Q: The target is a YopX family protein from Enterococcus: MIKFRAWVKPGVLSNHLDGVIAEAKPDFLGMNCLVKRNDLAGNECFDEIFDFDDVVLMQYTGLYDVNGKQYCQDDLVKWNGNIYRLIHGTYAFELYGFYYQMQDDPWDYFSEGAYLEGEIIGNIYANPELLSSEIK

The starting minibinder is: SKKEELQEYLMEAFSEAIKIIESKKSFEVKKAEIQELKDEAEEKFPDEESQRIIERFFDWVFDLLRPNQ

Predicted structure:
């Protein structure tokens, strides 16, 4: 089964100015998704429904990083000294390099070496500052 | 059920659409390929209710394709 993550956009929740990112279950018939809010205290998962227009929907890959965390669309992946955005490619997921916010030839492929050795360091919604960082 | 079948079909169509949107192709090629996905869905689910759902879904997908994504 394909798993999803959603970013509830800024302005949708009055007390979360930068939005909220959480696990989600899309309903493609109703054009909405159930977001598993985990920003509440305790062990409880609070589910809330948002229209697709209020979220950005992201797909998990089924692949895991060096720390055992599953890669998801729009993750920021550190690999081989660079930071990449994980996107859907023609065959599989691909790495998209960001130097000063979208440089000349940013594309690379998400080969065995990349996903086995890569490290998820954030995502473009929760960590936009990483997109403008100089890659070391 | 038919609704469950359509839901799974659209889930997979979403994955294919995102691959198209994020590919290295031109906007016009992306638009044409997404239109092919829509045509295929309409062919597989010819009933009126499914057609209405498919139309709404692909209207949303075409909005994702827009330059400001």
């Amino acid at each position: 089964m394909i798993k999803f993550r959603a970013w509830v956009k800024p302005g949708v929740l009055s007390n979360h100015l930068d939005g909220v990112i959480a696990e989600a279950k899309p309903d493609f018939l109703g054009m909405n998704c159930l977001v598993k809010r985990n920003d509440l205290a305790g062990n409880e998962c609070f589910d809330e429904i948002f229209d697709f227009d209020d979220v950005v929907l992201m797909q998990y890959t089924g692949l895991y990083d060096v720390n055992g965390k599953q890669y998801c669309q729009d993750d920021l992946v550190k690999w081989n000294g660079n930071i990449y955005r994980l996107i859907h490619g023609t065959y599989a997921f691909e790495l998209y390099g960001f130097y000063y916010q979208m440089q000349d030839d940013p594309w690379d492929y998400f080969s065995e070496g990349a996903y086995l050795e890569g490290e998820i360091i954030g995502n473009i919604y929760a960590n936009p500052e990483l997109l403008s960082s100089e890659i070391k | 059920s038919k609704k469950e079948e359509l839901q799974e079909y659209l889930m997979e169509a979403f994955s294919e659409a995102i691959k198209i949107i994020e590919s290295k192709k031109s906007f016009e090629v992306k638009k044409a390929e997404i239109q092919e996905l829509k045509d295929e869905a309409e062919e597989k689910f010819p009933d009126e209710e499914s057609q209405r759902i498919i139309e709404r879904f692909f209207d949303w997908v075409f909005d994702l394709l827009r330059p400001n994504q």

A: All structures and outcomes here are computed predictions, with nothing measured.

Q: The first round puts isoleucine in place of the binder's Leu10, tryptophan in place of Phe14, leucine in place of Glu22 and lysine in place of Arg56. Does the binder become less sticky?

A: Yes, far less sticky in the prediction, so the starting design stays. Leu22 loses Glu22's salt bridge to the target's Arg85 and hydrogen bonds to its Gln73 and His88, while Lys56 loses a backbone hydrogen bond to target Gly30. The binder also shifts, perhaps to accommodate the bulkier Trp14.

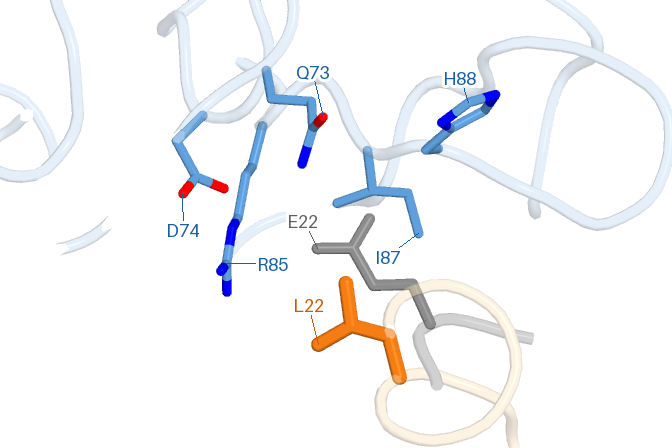
Leucine in place of Glu22 near target Gln73, Arg85 and His88, with the old side chain gray, the new one orange and target residues blue. Here and below, any dashes link polar atoms that lie close in one sampled model; only those that persist from model to model count as bonds in the text.

Q: Would it bind better or worse with isoleucine in place of Met11, histidine in place of Phe14, tyrosine in place of Ile18 and valine in place of Lys24?

A: Neither, predicted binding is similar, and the starting design stays. Positions 11 and 14 keep the target's Phe28 but between them lose its Ile2, Phe4 and Leu57, and Val24 lets go of its Trp107. The contacts don't explain why this costs so little.

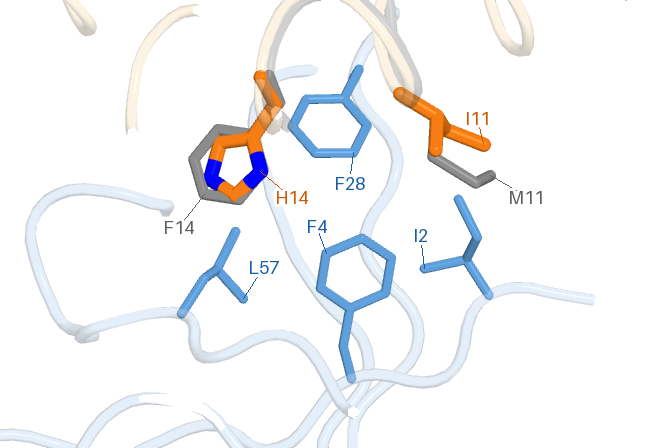
Isoleucine in place of Met11 and histidine in place of Phe14, near target Ile2, Phe4, Phe28 and Leu57.

Q: Take alanine in place of Leu6, phenylalanine in place of Met11, aspartate in place of Glu22 and threonine in place of Ile53. Does that raise, lower or preserve binding?

A: It lowers predicted binding sharply. Ala6 hardly reaches the target's Leu29, and Thr53 offers it a more polar partner, which may leave that greasy side chain poorly covered. The shorter Asp22 loses the links to target Gln73 and Arg85.

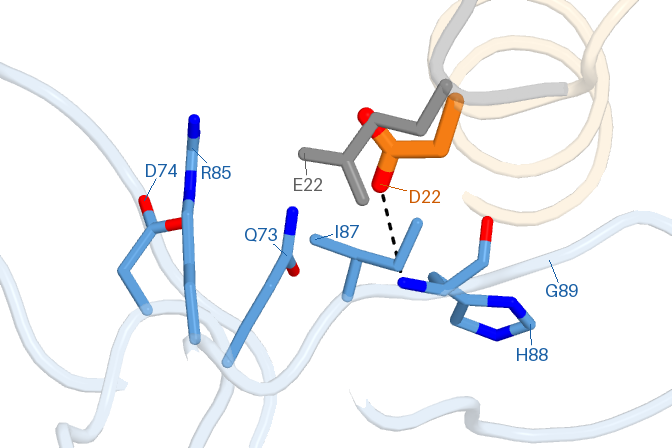
Aspartate in place of Glu22, near target Gln73, Arg85 and His88.

Q: With valine in place of Met11, alanine in place of Lys19, arginine in place of Lys24 and methionine in place of Trp60, does it become less sticky?

A: No, it is predicted to be stickier, and this becomes the best design so far. Compact Val11 still meets the target's Ile2, Phe4 and Phe28. Flexible Met60 keeps target Met31 and Phe52 and adds Phe28. A snugger hydrophobic fit may outweigh the packing that positions 19 and 24 lose against target His88 and Trp107, though no single edit can be credited.

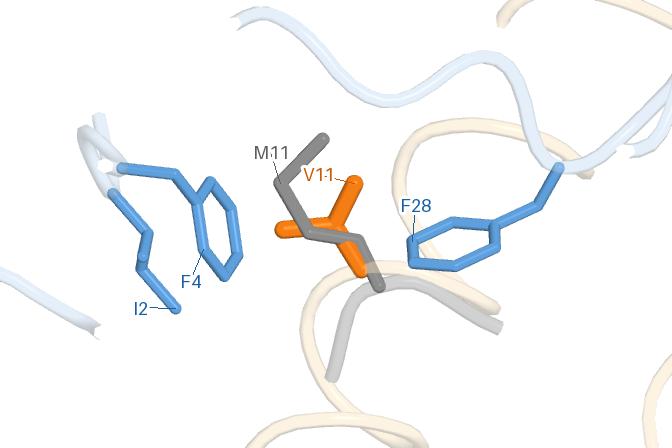
Valine in place of Met11, near target Ile2, Phe4 and Phe28.

Q: Would that new design bind better or worse with methionine in place of Leu10, threonine in place of Val11, leucine in place of Ser15 and arginine in place of Phe57?

A: Much worse, by prediction, with no reliable placement on the target. Leu10, Val11 and Phe57 all lie against the target's Phe28, where polarity and charge probably fit badly. Leucine also lacks the hydroxyl that Ser15 offers target Gln59.

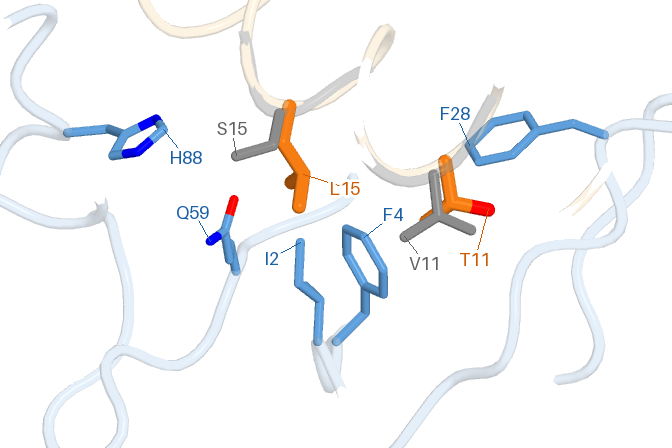
Threonine in place of Val11 and leucine in place of Ser15, overlaid on the earlier pose near target Phe28 and Gln59.

Q: Is binding raised, lowered or preserved by methionine in place of Lys3, methionine in place of Val11, lysine in place of Ala19 and isoleucine in place of Val61?

A: Computed binding is greatly lowered. Met3 only grazes the target's Leu29, which Lys3 rests against, and Met11 trades target Ile2 for Pro26. Two edits merely restore starting residues, and the contacts leave the size of the drop unexplained.

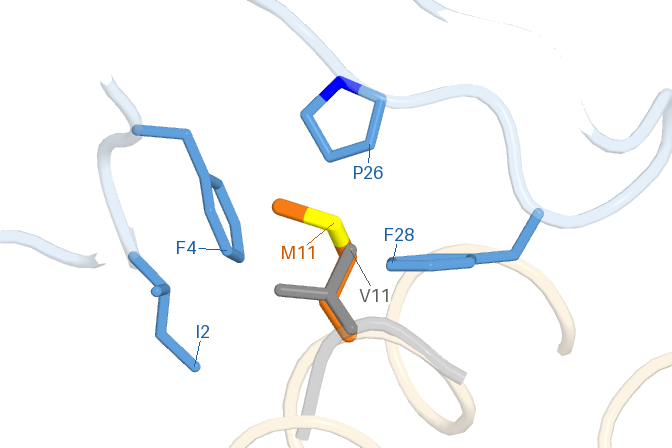
Methionine in place of Val11, near target Ile2, Phe4, Pro26 and Phe28.

Q: Is it less sticky with valine in place of Gln7, tryptophan in place of Leu10, serine in place of Val11 and phenylalanine in place of Arg24?

A: Yes, it is expected to be far less sticky, and its position is uncertain. Valine's side chain cannot reproduce Gln7's hydrogen bonds to the backbone of target Pro26 and Phe28, and Trp10 may crowd the same patch.

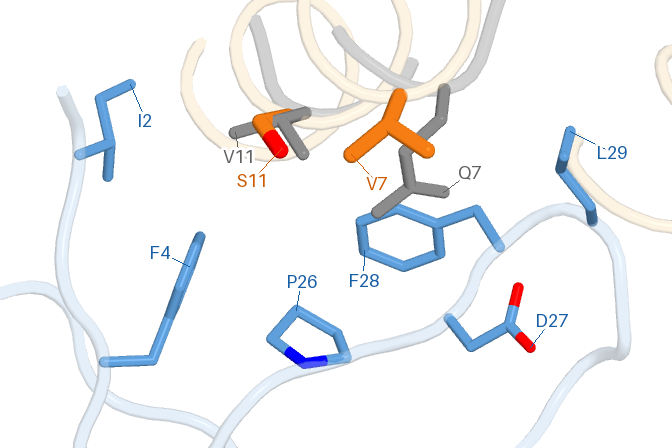
Valine in place of Gln7 and serine in place of Val11, overlaid on the earlier pose near target Pro26 and Phe28.

Q: Would it bind better or worse with glutamine in place of Glu12, leucine in place of Ala19, leucine in place of Glu22 and glutamine in place of Ser23?

A: Far worse, the prediction says. Both leucines settle against the target's His88, the hydrogen bond to its Gln73 disappears, and the binder shifts. Extra hydrophobic bulk here may push the first helix out of position.

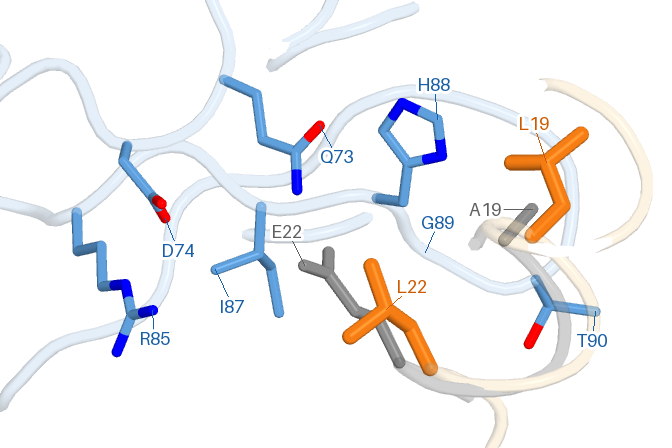
Leucine in place of both Ala19 and Glu22, near target Gln73, Ile87 and His88.

Q: Consider alanine in place of Val11, tyrosine in place of Phe14, aspartate in place of Glu22 and asparagine in place of Phe57. Does binding rise, fall or hold?

A: Modelled binding falls steeply. Ala11 loses the target's Ile2 and Phe4, and binder Met60 loses target Phe28. Asn57 and Asp22 gain hydrogen bonds to the target's backbone, but these apparently cannot make up for thinner hydrophobic packing.

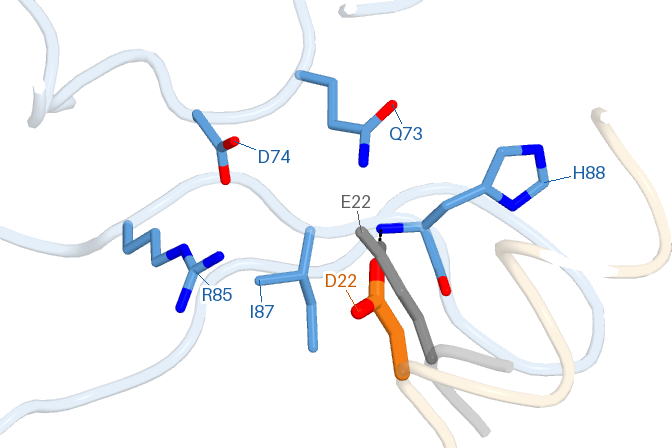
Aspartate in place of Glu22, near target Gln73, Ile87 and His88.

Q: Does it become less sticky with phenylalanine in place of Leu6, tyrosine in place of Phe14, tyrosine in place of Ser15 and proline in place of Ile20?

A: Yes, much less by prediction, and no dependable complex emerges. Larger rings may crowd the target's Leu29, Phe4 and Gln59. Ile20 has no lasting target contact, but proline there could disrupt the binder's first helix.

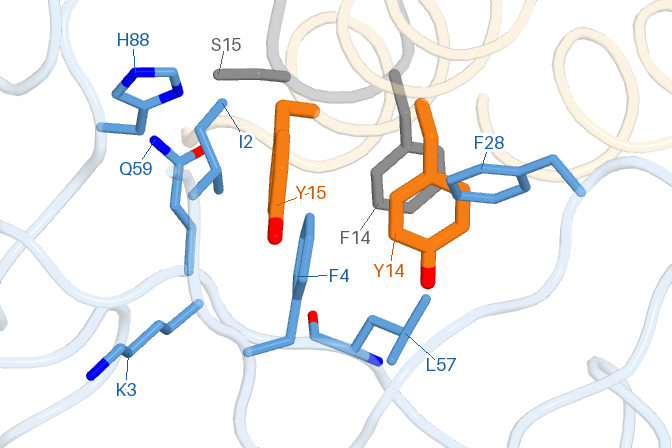
Tyrosine in place of both Phe14 and Ser15, overlaid on the earlier pose near target Phe4, Phe28 and Gln59.

Q: Would it bind better or worse with serine in place of Ala13, glycine in place of Glu22, glycine in place of Arg52 and lysine in place of Asp63?

A: Better, as predicted, making this the best design so far. Lys63 forms a salt bridge with the target's Asp53, where Asp63 had no partner. Gly22 gives up the hydrogen bond to target Gln73 but removes a negative charge beside target Asp74. Both changes plausibly suit these acidic spots, though neither is tested alone. Positions 13 and 52 stay off the interface.

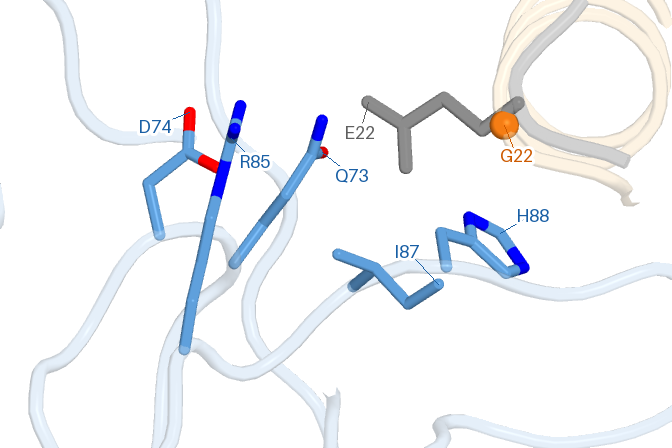
Glycine in place of Glu22, near target Gln73, Asp74 and His88.

Q: From that design, is binding raised, lowered or preserved by phenylalanine in place of Lys3, leucine in place of Glu12, glutamate in place of Arg56 and lysine in place of Phe57?

A: Predicted binding is lowered a great deal, leaving no trustworthy arrangement to inspect. Phe57 lies against the target's Phe28, so one possible cost is bringing a charge into that hydrophobic contact.

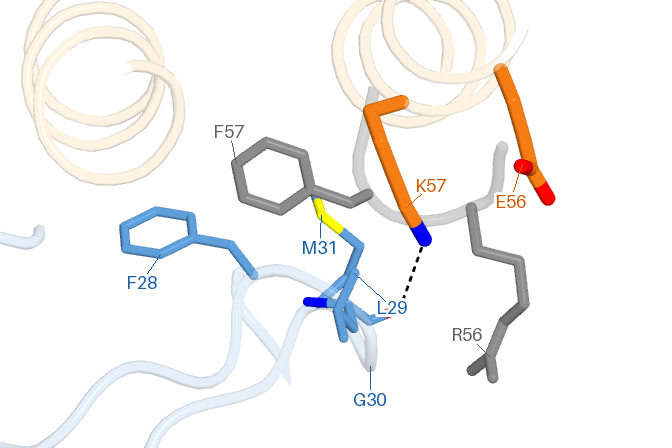
Glutamate in place of Arg56 and lysine in place of Phe57, near target Phe28, Leu29 and Met31.

Q: Is it less sticky with tryptophan in place of Ile18, threonine in place of Ser23, leucine in place of Arg24 and tryptophan in place of Phe57?

A: Yes, far less as modelled, with no clear docking position. In the best design so far, Ile18, Arg24 and Phe57 meet the target's His88, Trp107 and Phe28, respectively. The tryptophans may be too large for their spaces.

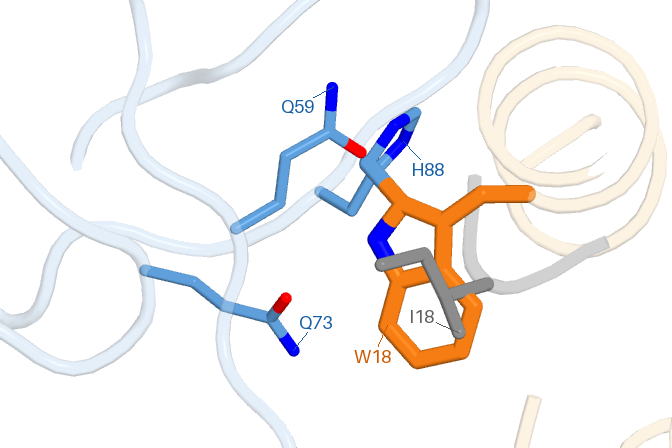
Tryptophan in place of Ile18, near target Gln59, Gln73 and His88.

Q: Would it bind better or worse with lysine in place of Leu10, tyrosine in place of Arg56, tyrosine in place of Phe57 and leucine in place of Lys63?

A: Much worse is the prediction, and the new contacts are unresolved. Leu63 cannot form the salt bridge to target Asp53, while Lys10 and Tyr57 would bring a charge and a hydroxyl toward target Phe28, probably at a cost.

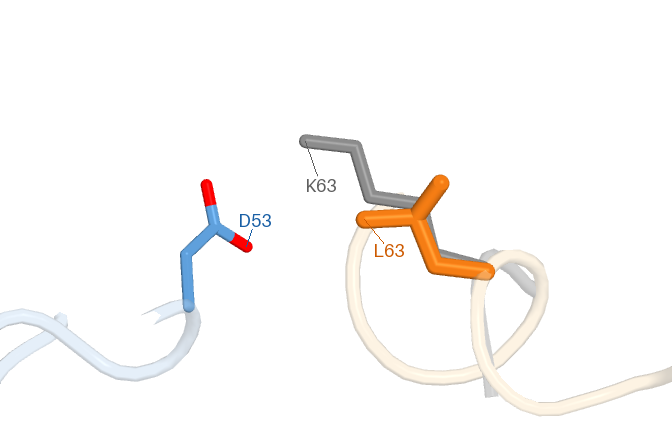
Leucine in place of Lys63, overlaid on the earlier pose near target Asp53.

Q: Does binding rise, fall or hold with phenylalanine in place of Gln7, asparagine in place of Glu12, proline in place of Gly22 and glutamate in place of Arg24?

A: It is expected to fall sharply, and the binder finds no convincing seat. Phenylalanine cannot supply Gln7's hydrogen bonds to the target's backbone, and Pro22 may distort the end of the first helix.

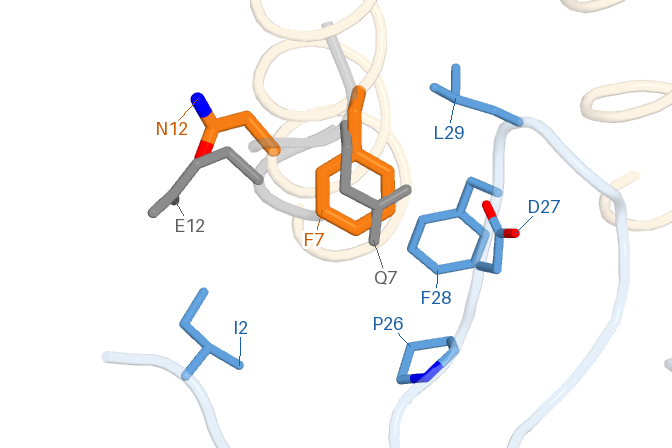
Phenylalanine in place of Gln7 and asparagine in place of Glu12, near target Ile2, Pro26 and Phe28.

Q: With alanine in place of Leu6, tyrosine in place of Ile18, glutamine in place of Gly22 and leucine in place of Lys63, does it become less sticky?

A: Yes, predicted stickiness drops greatly, and the placement is unreliable. Tyr18 appears in the neutral second round, so likelier causes are reduced cover for the target's Leu29 and removal of the charge paired with its Asp53.

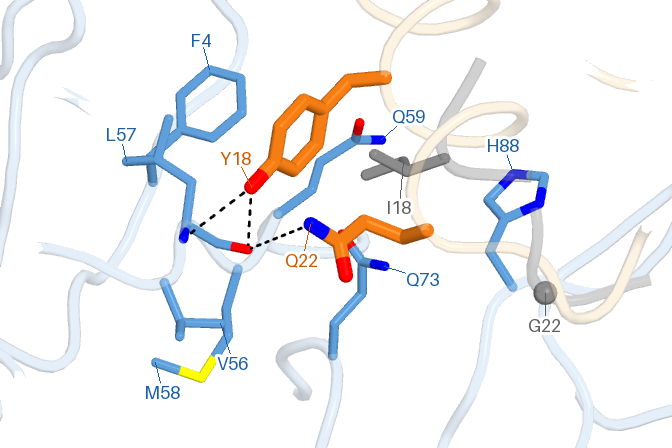
Tyrosine in place of Ile18 and glutamine in place of Gly22, near target Gln59, Gln73 and His88.

Q: Would it bind better or worse with methionine in place of Val11, glycine in place of Ser15, serine in place of Ala19 and glutamate in place of Met60?

A: Far worse as computed, without a well-defined complex. Glu60 would put a charge among the target's Phe28, Met31 and Phe52. Gly15 has no side chain to bond with target Gln59 and may loosen the helix.

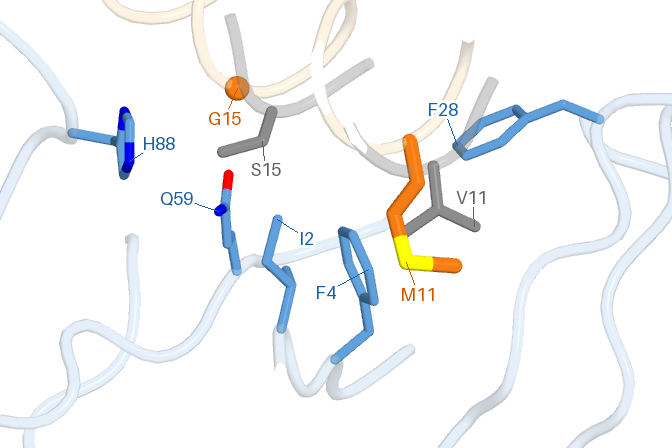
Methionine in place of Val11 and glycine in place of Ser15, near target Phe4, Phe28 and Gln59.

Q: Which design comes out best overall?

A: The one from round eleven, which also carries round four's edits. It is predicted to bind better than the start, with a confidently modelled interface: SKKEELQEYLVESFSEAIAIIGSRKSFEVKKAEIQELKDEAEEKFPDEESQGIIERFFDMVFKLLRPNQ

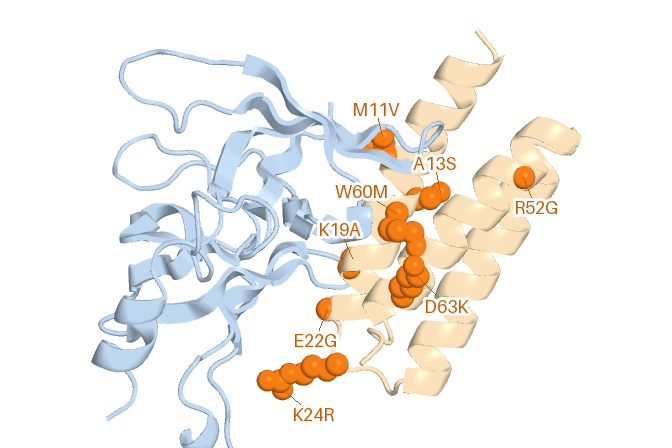
The final complex, with the target pale blue, the binder pale orange and side chains that differ from the start as orange spheres.

Q: What does this target want from a binder?

A: The predictions favor hydrophobic side chains around the target's Phe28, supplied by binder Leu10, Val11, Phe14, Phe57 and Met60, with binder Lys3, Leu6 and Ile53 covering target Leu29. They favor polar partners alongside: Gln7 for the target's backbone, Ser15 for its Gln59 and a positive Lys63 for its Asp53. Near target His88, small residues at binder positions 19 and 22 sit well beside Ile18.

Since the edits come in groups, each preference is an inference. Still, the predictions argue against charged or strongly polar residues at binder positions 10, 57 and 60, shrinking Leu6, replacing Gln7 or Lys63 with hydrophobic residues, adding tryptophans to the interface, and putting proline in the first helix.